Researcher: What is the target, and where would a binder sit?

Modeller: It is holo-[acyl-carrier-protein] synthase from Gammaproteobacteria, the enzyme that attaches phosphopantetheine to acyl carrier protein. The site is a face of beta strands with adjoining loops. Every structure and every effect on binding discussed here is computed rather than measured.

Researcher: The target sequence is: MIAVGTDILKVDRIDDVVDRLGDRFVQRILTETEQAEYRASQQSNRLLAKRFAAKEAIAKALGTGIGRGVSWQDIQIEHDDNGAPLVRLSGGASDVAARRGGARVELSLADELDYVIAFAVLAK

The starting design, a 67-residue helical minibinder, is: DEKLRKRKKALASLEKMAKQLVKFGVMDEEELAEIKKLQTLNSDDEIIKGIEKAKKMFEDAVKKYNQ

Co-folded model of the target and the binder:
Amino acid sequence: MIAVGTDILKVDRIDDVVDRLGDRFVQRILTETEQAEYRASQQSNRLLAKRFAAKEAIAKALGTGIGRGVSWQDIQIEHDDNGAPLVRLSGGASDVAARRGGARVELSLADELDYVIAFAVLAK
Amino acid sequence: DEKLRKRKKALASLEKMAKQLVKFGVMDEEELAEIKKLQTLNSDDEIIKGIEKAKKMFEDAVKKYNQ
């Protein structure tokens, strides 16, 4: 295990930001694939909150946070056949992970009504 | 009542996360014990403060682990 990251996010914060910034915020955080999921979801703000917290935790595990060559768009959250989260890195995020000897990122998410809790591991 | 129940679920999830952090060597048993004590909290205000305390503990533990 090379490094770890965590994030805890109150869902209402996402609601407030979406109310102020609208689709520009969504488009900043989510990839095109994730935006399609967002628009199809009946719980879109919770989906957004989960992705936001996940990407924050992942970027912390990479050692950069969002910025310094790692963007929101470099990180895509997918799911396996059992519904478990999978992390796809591209661009600057993939480059940073490789420089640190990382082959993959493991992600754990907990979604409790008021809060989202994310934990990420950069693994070899 | 429903808010209180939801907040208690958040505390349970924090404990589950803390157990994972101990398994990976990010936190120690003393830190886990502190997180477990939060399960005894019963008011909304106490539980909110407990969640913020746990958040700080996780951040500090991760920072220390990563150097």

What does K6V/M17Y/Y65L/N66M do in the first round?

Modeller: It is disfavored by the calculation. Positions 6 and 17 lie in binder helix 1, and 65 and 66 in helix 3. Neither the start nor the variant docks convincingly, so contacts offer no explanation.

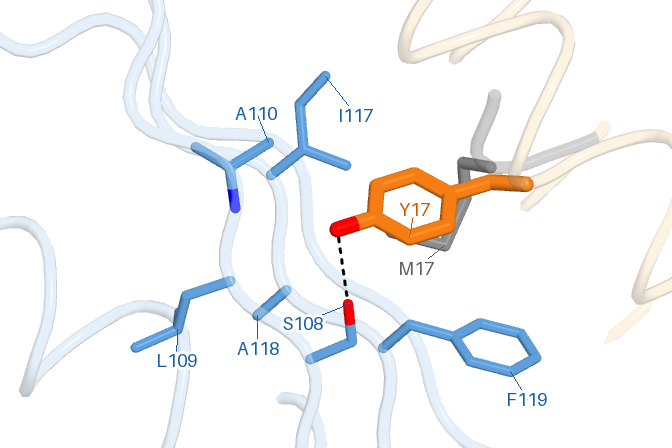
Binder substitution M17Y near target Ser108, Ile117 and Phe119, with the old side chain gray, the new one orange and target residues blue. Each close-up shows one of several predicted models, with close polar atoms joined by dashes; only those that persist from model to model count as bonds in the text.

Researcher: And L14D/V26F on the starting design?

Modeller: That is a poorer predicted binder, again without a reliable placement. Aspartate puts a charge at a hydrophobic position of helix 1, and phenylalanine adds bulk to the following loop. Either might be costly.

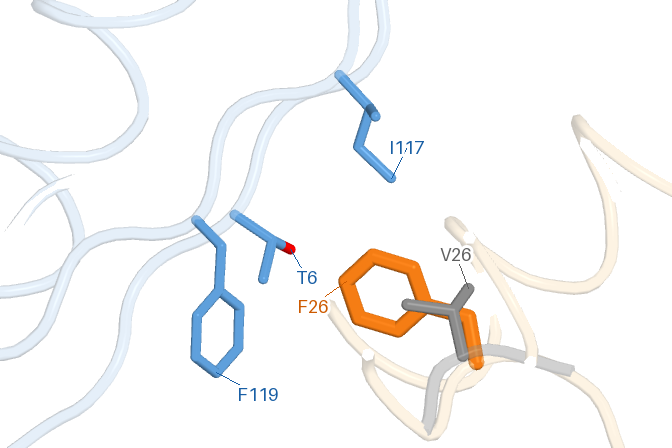
V26F with target Thr6, Ile117 and Phe119.

Researcher: What about F24A/F58L/E59M/N66D?

Modeller: The set is predicted to be neutral. It removes aromatic rings from helices 1 and 3 and moves a negative charge, but docking remains uncertain. The start stays in place.

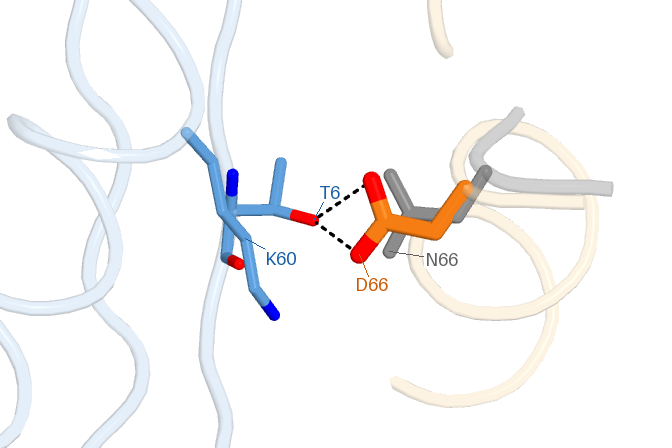
N66D with target Thr6 and Lys60.

Researcher: Next is F24Y/I51V.

Modeller: This pair is favored by the calculation and becomes the best design so far. A defined pose appears. Binder Tyr24 rests against target Met1, Phe119 and Val121 and hydrogen-bonds to Glu106, while binder Val51 in helix 3 meets target Tyr115. The added hydroxyl plausibly helps orient helix 1, though the two substitutions cannot be separated.

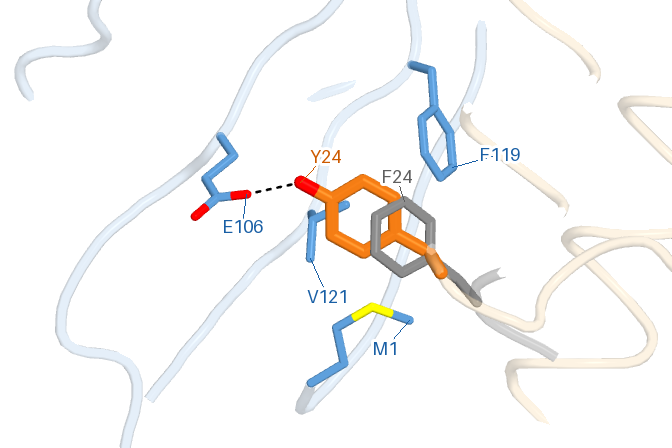
F24Y with target Met1, Glu106, Phe119 and Val121.

Researcher: Building on that, how does S13Q/Q20L fare?

Modeller: It is predicted to be deleterious. In helix 1, Ser13 lay against target Glu112 and Gln20 hydrogen-bonded to target Ser108. Leucine cannot make that side-chain bond, which may be why the placement becomes uncertain.

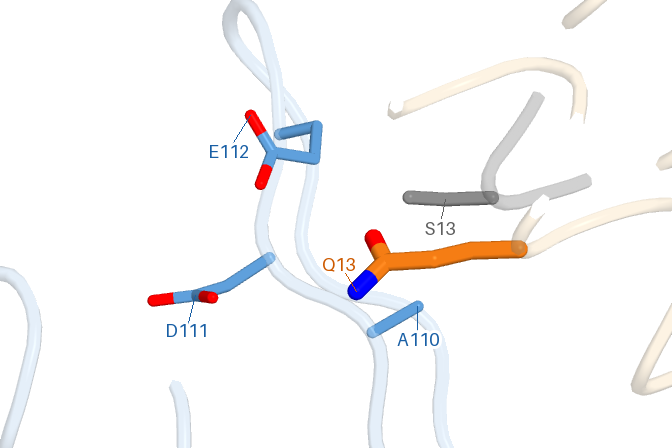
S13Q with target Ala110, Asp111 and Glu112.

Researcher: And T40G/Y65F?

Modeller: The calculation disfavors it. Binder Thr40 in helix 2 had no lasting target contact, while Tyr65 leaned on target Met1 and Val4. The pose is lost although phenylalanine keeps the ring, and the contacts do not say why.

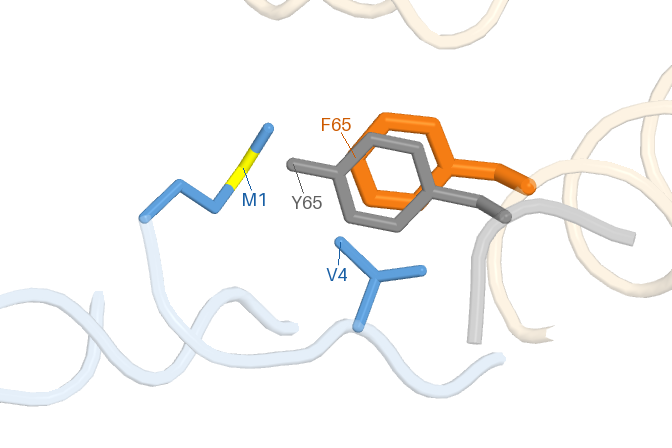
Y65F with target Met1 and Val4.

Researcher: What happens with S13H/K55M?

Modeller: It gives a poorer predicted binder. Binder Ser13, beside target Glu112, gains a bulky ring, and Lys55 in helix 3, against target Ile8, loses its charge. With no dependable pose left, neither can be singled out.

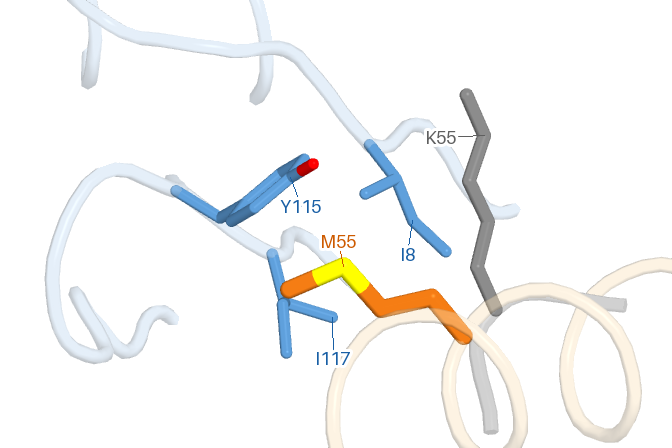
K55M with target Ile8, Tyr115 and Ile117.

Researcher: How about Q20D/L21E?

Modeller: That is predicted to be strongly deleterious, with no clear docking. Binder Gln20 bonded to target Ser108, and Leu21 covered target Phe119. Two carboxylates probably suit this patch badly, being costly to bury against an aromatic ring and close to target Glu106.

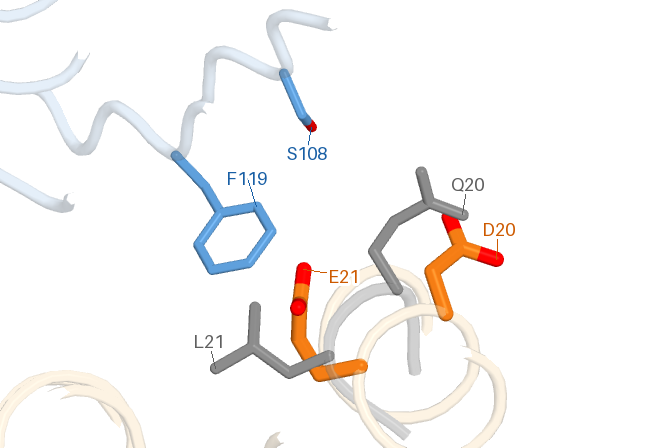
L21E and Q20D with target Ser108 and Phe119.

Researcher: Then M17L/K55Q/E59D/V62Y?

Modeller: It is disfavored, and the pose dissolves. Binder Met17 spanned target Ser108, Leu109, Ile117 and Phe119. In helix 3, Lys55 met target Ile8, Glu59 grazed Thr6, and Val62 lay along Val4, Gly5 and Thr6. Tyrosine may be too large to sit so close to that strand, but the other substitutions could contribute. The F24Y/I51V design remains the best so far.

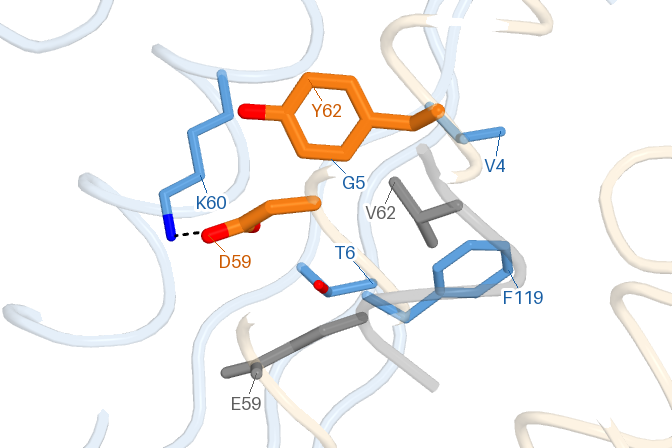
V62Y and E59D with target Val4, Gly5, Thr6, Lys60 and Phe119.

Researcher: What does Q20L/L21A/K55M/Y65F give?

Modeller: A much better predicted binder, and all four are carried forward. Binder Leu20 trades the bond to target Ser108 for packing against Glu106, Phe119 and Val121. Ala21 still touches target Phe119, Met55 extends from target Ile8 to Tyr115 and Ile117, and Phe65 keeps target Val4. Binder Arg7 also gains a salt bridge to target Glu112, although a few contacts elsewhere lapse.

Better hydrophobic coverage of the strands is a likely reason. Q20L, K55M and Y65F each appeared in disfavored rounds, so context seems to matter. The smaller Ala21 might let its neighbors settle, but no variant isolates it.

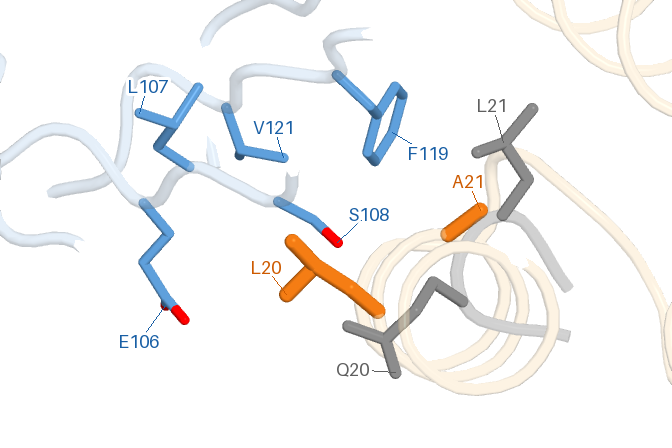
Q20L and L21A with target Glu106, Ser108, Phe119 and Val121.

Researcher: On that design, what about A10G/S13Q?

Modeller: The pair is predicted to be beneficial and is kept. In helix 1, Ala10 pressed on target Glu112, whereas Gly10 only brushes Ala110 through Glu112. Gln13 retains serine's contact with target Ala110 and reaches far enough to hydrogen-bond to the Asp111 backbone. Binder Arg7 adds a salt bridge to target Asp114, Leu14 regains Ile117, and Glu52 bonds to Tyr115. Glycine may let the helix seat more closely, which could explain why S13Q fared differently alongside Ala10.

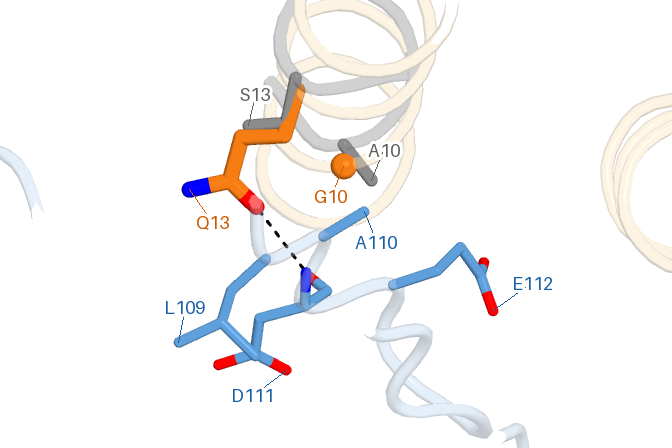
S13Q and A10G with target Ala110, Asp111 and Glu112.

Researcher: How does K16E/Y24R/V62I/F65L compare with that?

Modeller: The calculation strongly disfavors it, and docking turns unreliable. Binder Lys16 only skimmed target Ser108, but Tyr24 touched target Ile2, Val121 and Ala123 and hydrogen-bonded to Arg104 and Glu106. Arginine lacks the ring and could repel Arg104. Binder Val62 and Phe65, both against target Val4, also change shape, so the cause may be shared.

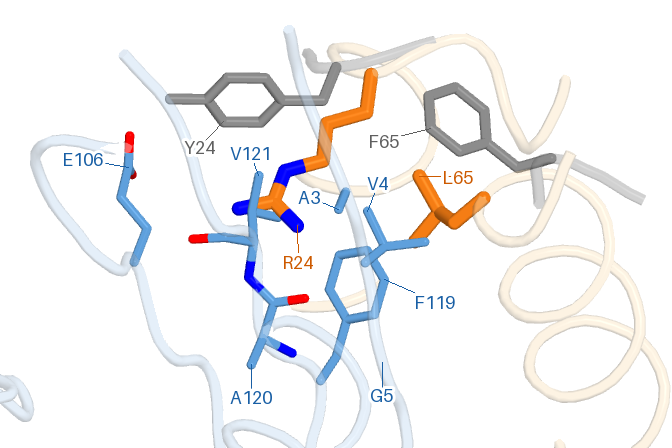
Y24R and F65L with target Val4, Glu106, Phe119 and Val121.

Researcher: And R7F/V62M?

Modeller: A far poorer predicted binder. Phe7 still touches target Glu112 and Leu113 but cannot form arginine's salt bridges to Glu112 and Asp114. Met62 keeps target Thr6 and Phe119 while losing Val4 and Gly5, and binder Tyr24 loses its bond to target Arg104. Both charge pairing and close fit appear to suffer.

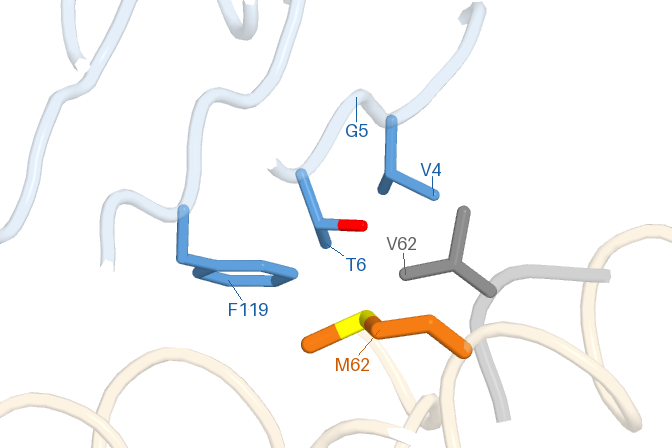
V62M with target Val4, Gly5, Thr6 and Phe119.

Researcher: What of K3Q/L14Y/M17Y/N66T?

Modeller: It is predicted to be markedly deleterious. Binder Gln3 keeps target Leu113, and Tyr14 adds Glu112 to leucine's contacts with Ala110 and Ile117. Tyr17 hydrogen-bonds to target Thr6 and Ser108 but gives up methionine's packing on Leu109 and Ala110. Thr66 loses asparagine's bond to the target Val4 backbone, and other helix 3 contacts slip. The two rings may crowd the interface despite the new bonds.

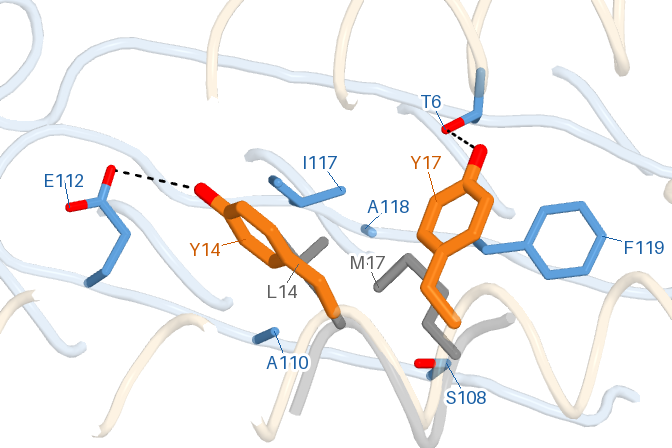
M17Y and L14Y with target Thr6, Ser108, Ala110, Glu112, Ile117 and Phe119.

Researcher: How about T40G/D44Q?

Modeller: The predicted effect is neutral, and it is not adopted. Neither position, in binder helices 2 and 3, holds a target contact before or after. Binder Glu52 loses its bond to target Tyr115 without evident cost.

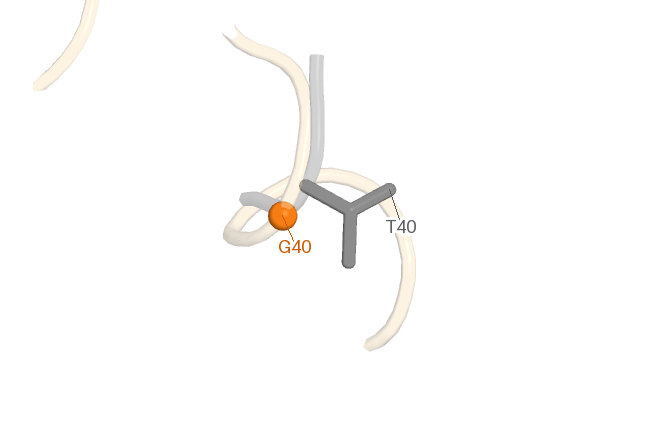
T40G, with no target residue close enough to draw.

Researcher: And K6E/T40G?

Modeller: That is heavily disfavored. Binder Lys6 lay against target Leu113, whereas Glu6 hardly reaches Glu112, and binder Arg7 loses its bridge to target Asp114. Gly40 stays clear of the target and was tolerated in the previous round, so the likelier cause is a negative charge placed near the target's acidic loop.

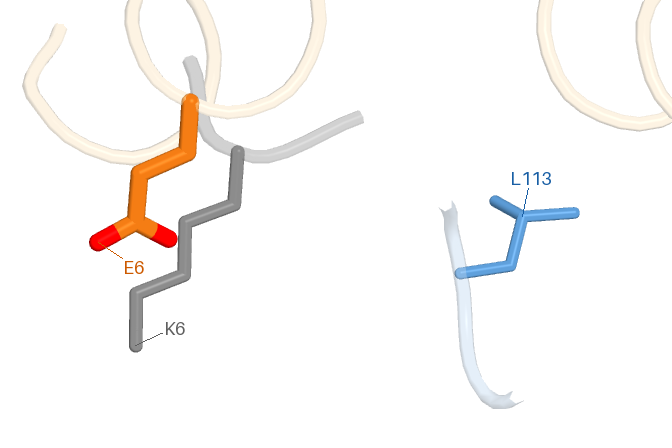
K6E with target Leu113.

Researcher: Which design comes out best overall?

Modeller: The one combining F24Y/I51V, Q20L/L21A/K55M/Y65F and A10G/S13Q. It is a far better predicted binder than the start, with a confidently modelled interface.

Its sequence is: DEKLRKRKKGLAQLEKMAKLAVKYGVMDEEELAEIKKLQTLNSDDEIIKGVEKAMKMFEDAVKKFNQ

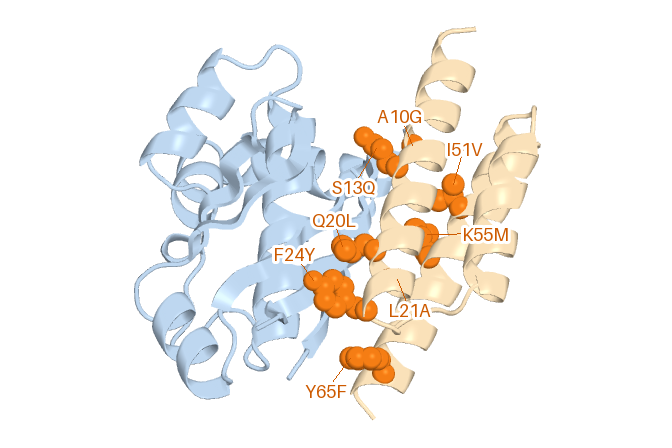
The final complex, with the target pale blue, the binder pale orange and side chains that differ from the start as orange spheres.

Researcher: What does this target want from a binder?

Modeller: The predictions favor hydrophobic coverage of the strands, bordered by polar anchors. Binder Leu14, Met17, Leu20, Ala21 and Met55 cover the patch around target Ile117 and Phe119, while compact Val62 and aromatic Phe65 follow the strand at target Val4. Tyr24 supplies both a ring and hydrogen bonds to target Arg104 and Glu106. Near the target's acidic stretch from Asp111 to Asp114, the favored arrangement is positive Lys6 and Arg7, tiny Gly10 and hydrogen-bonding Gln13.

The calculation disfavors variants with acids at binder positions 6, 14, 20 or 21, larger side chains at 14, 17 or 62, or replacements for Arg7 or Tyr24. These substitutions came in groups, so each individual preference remains an inference.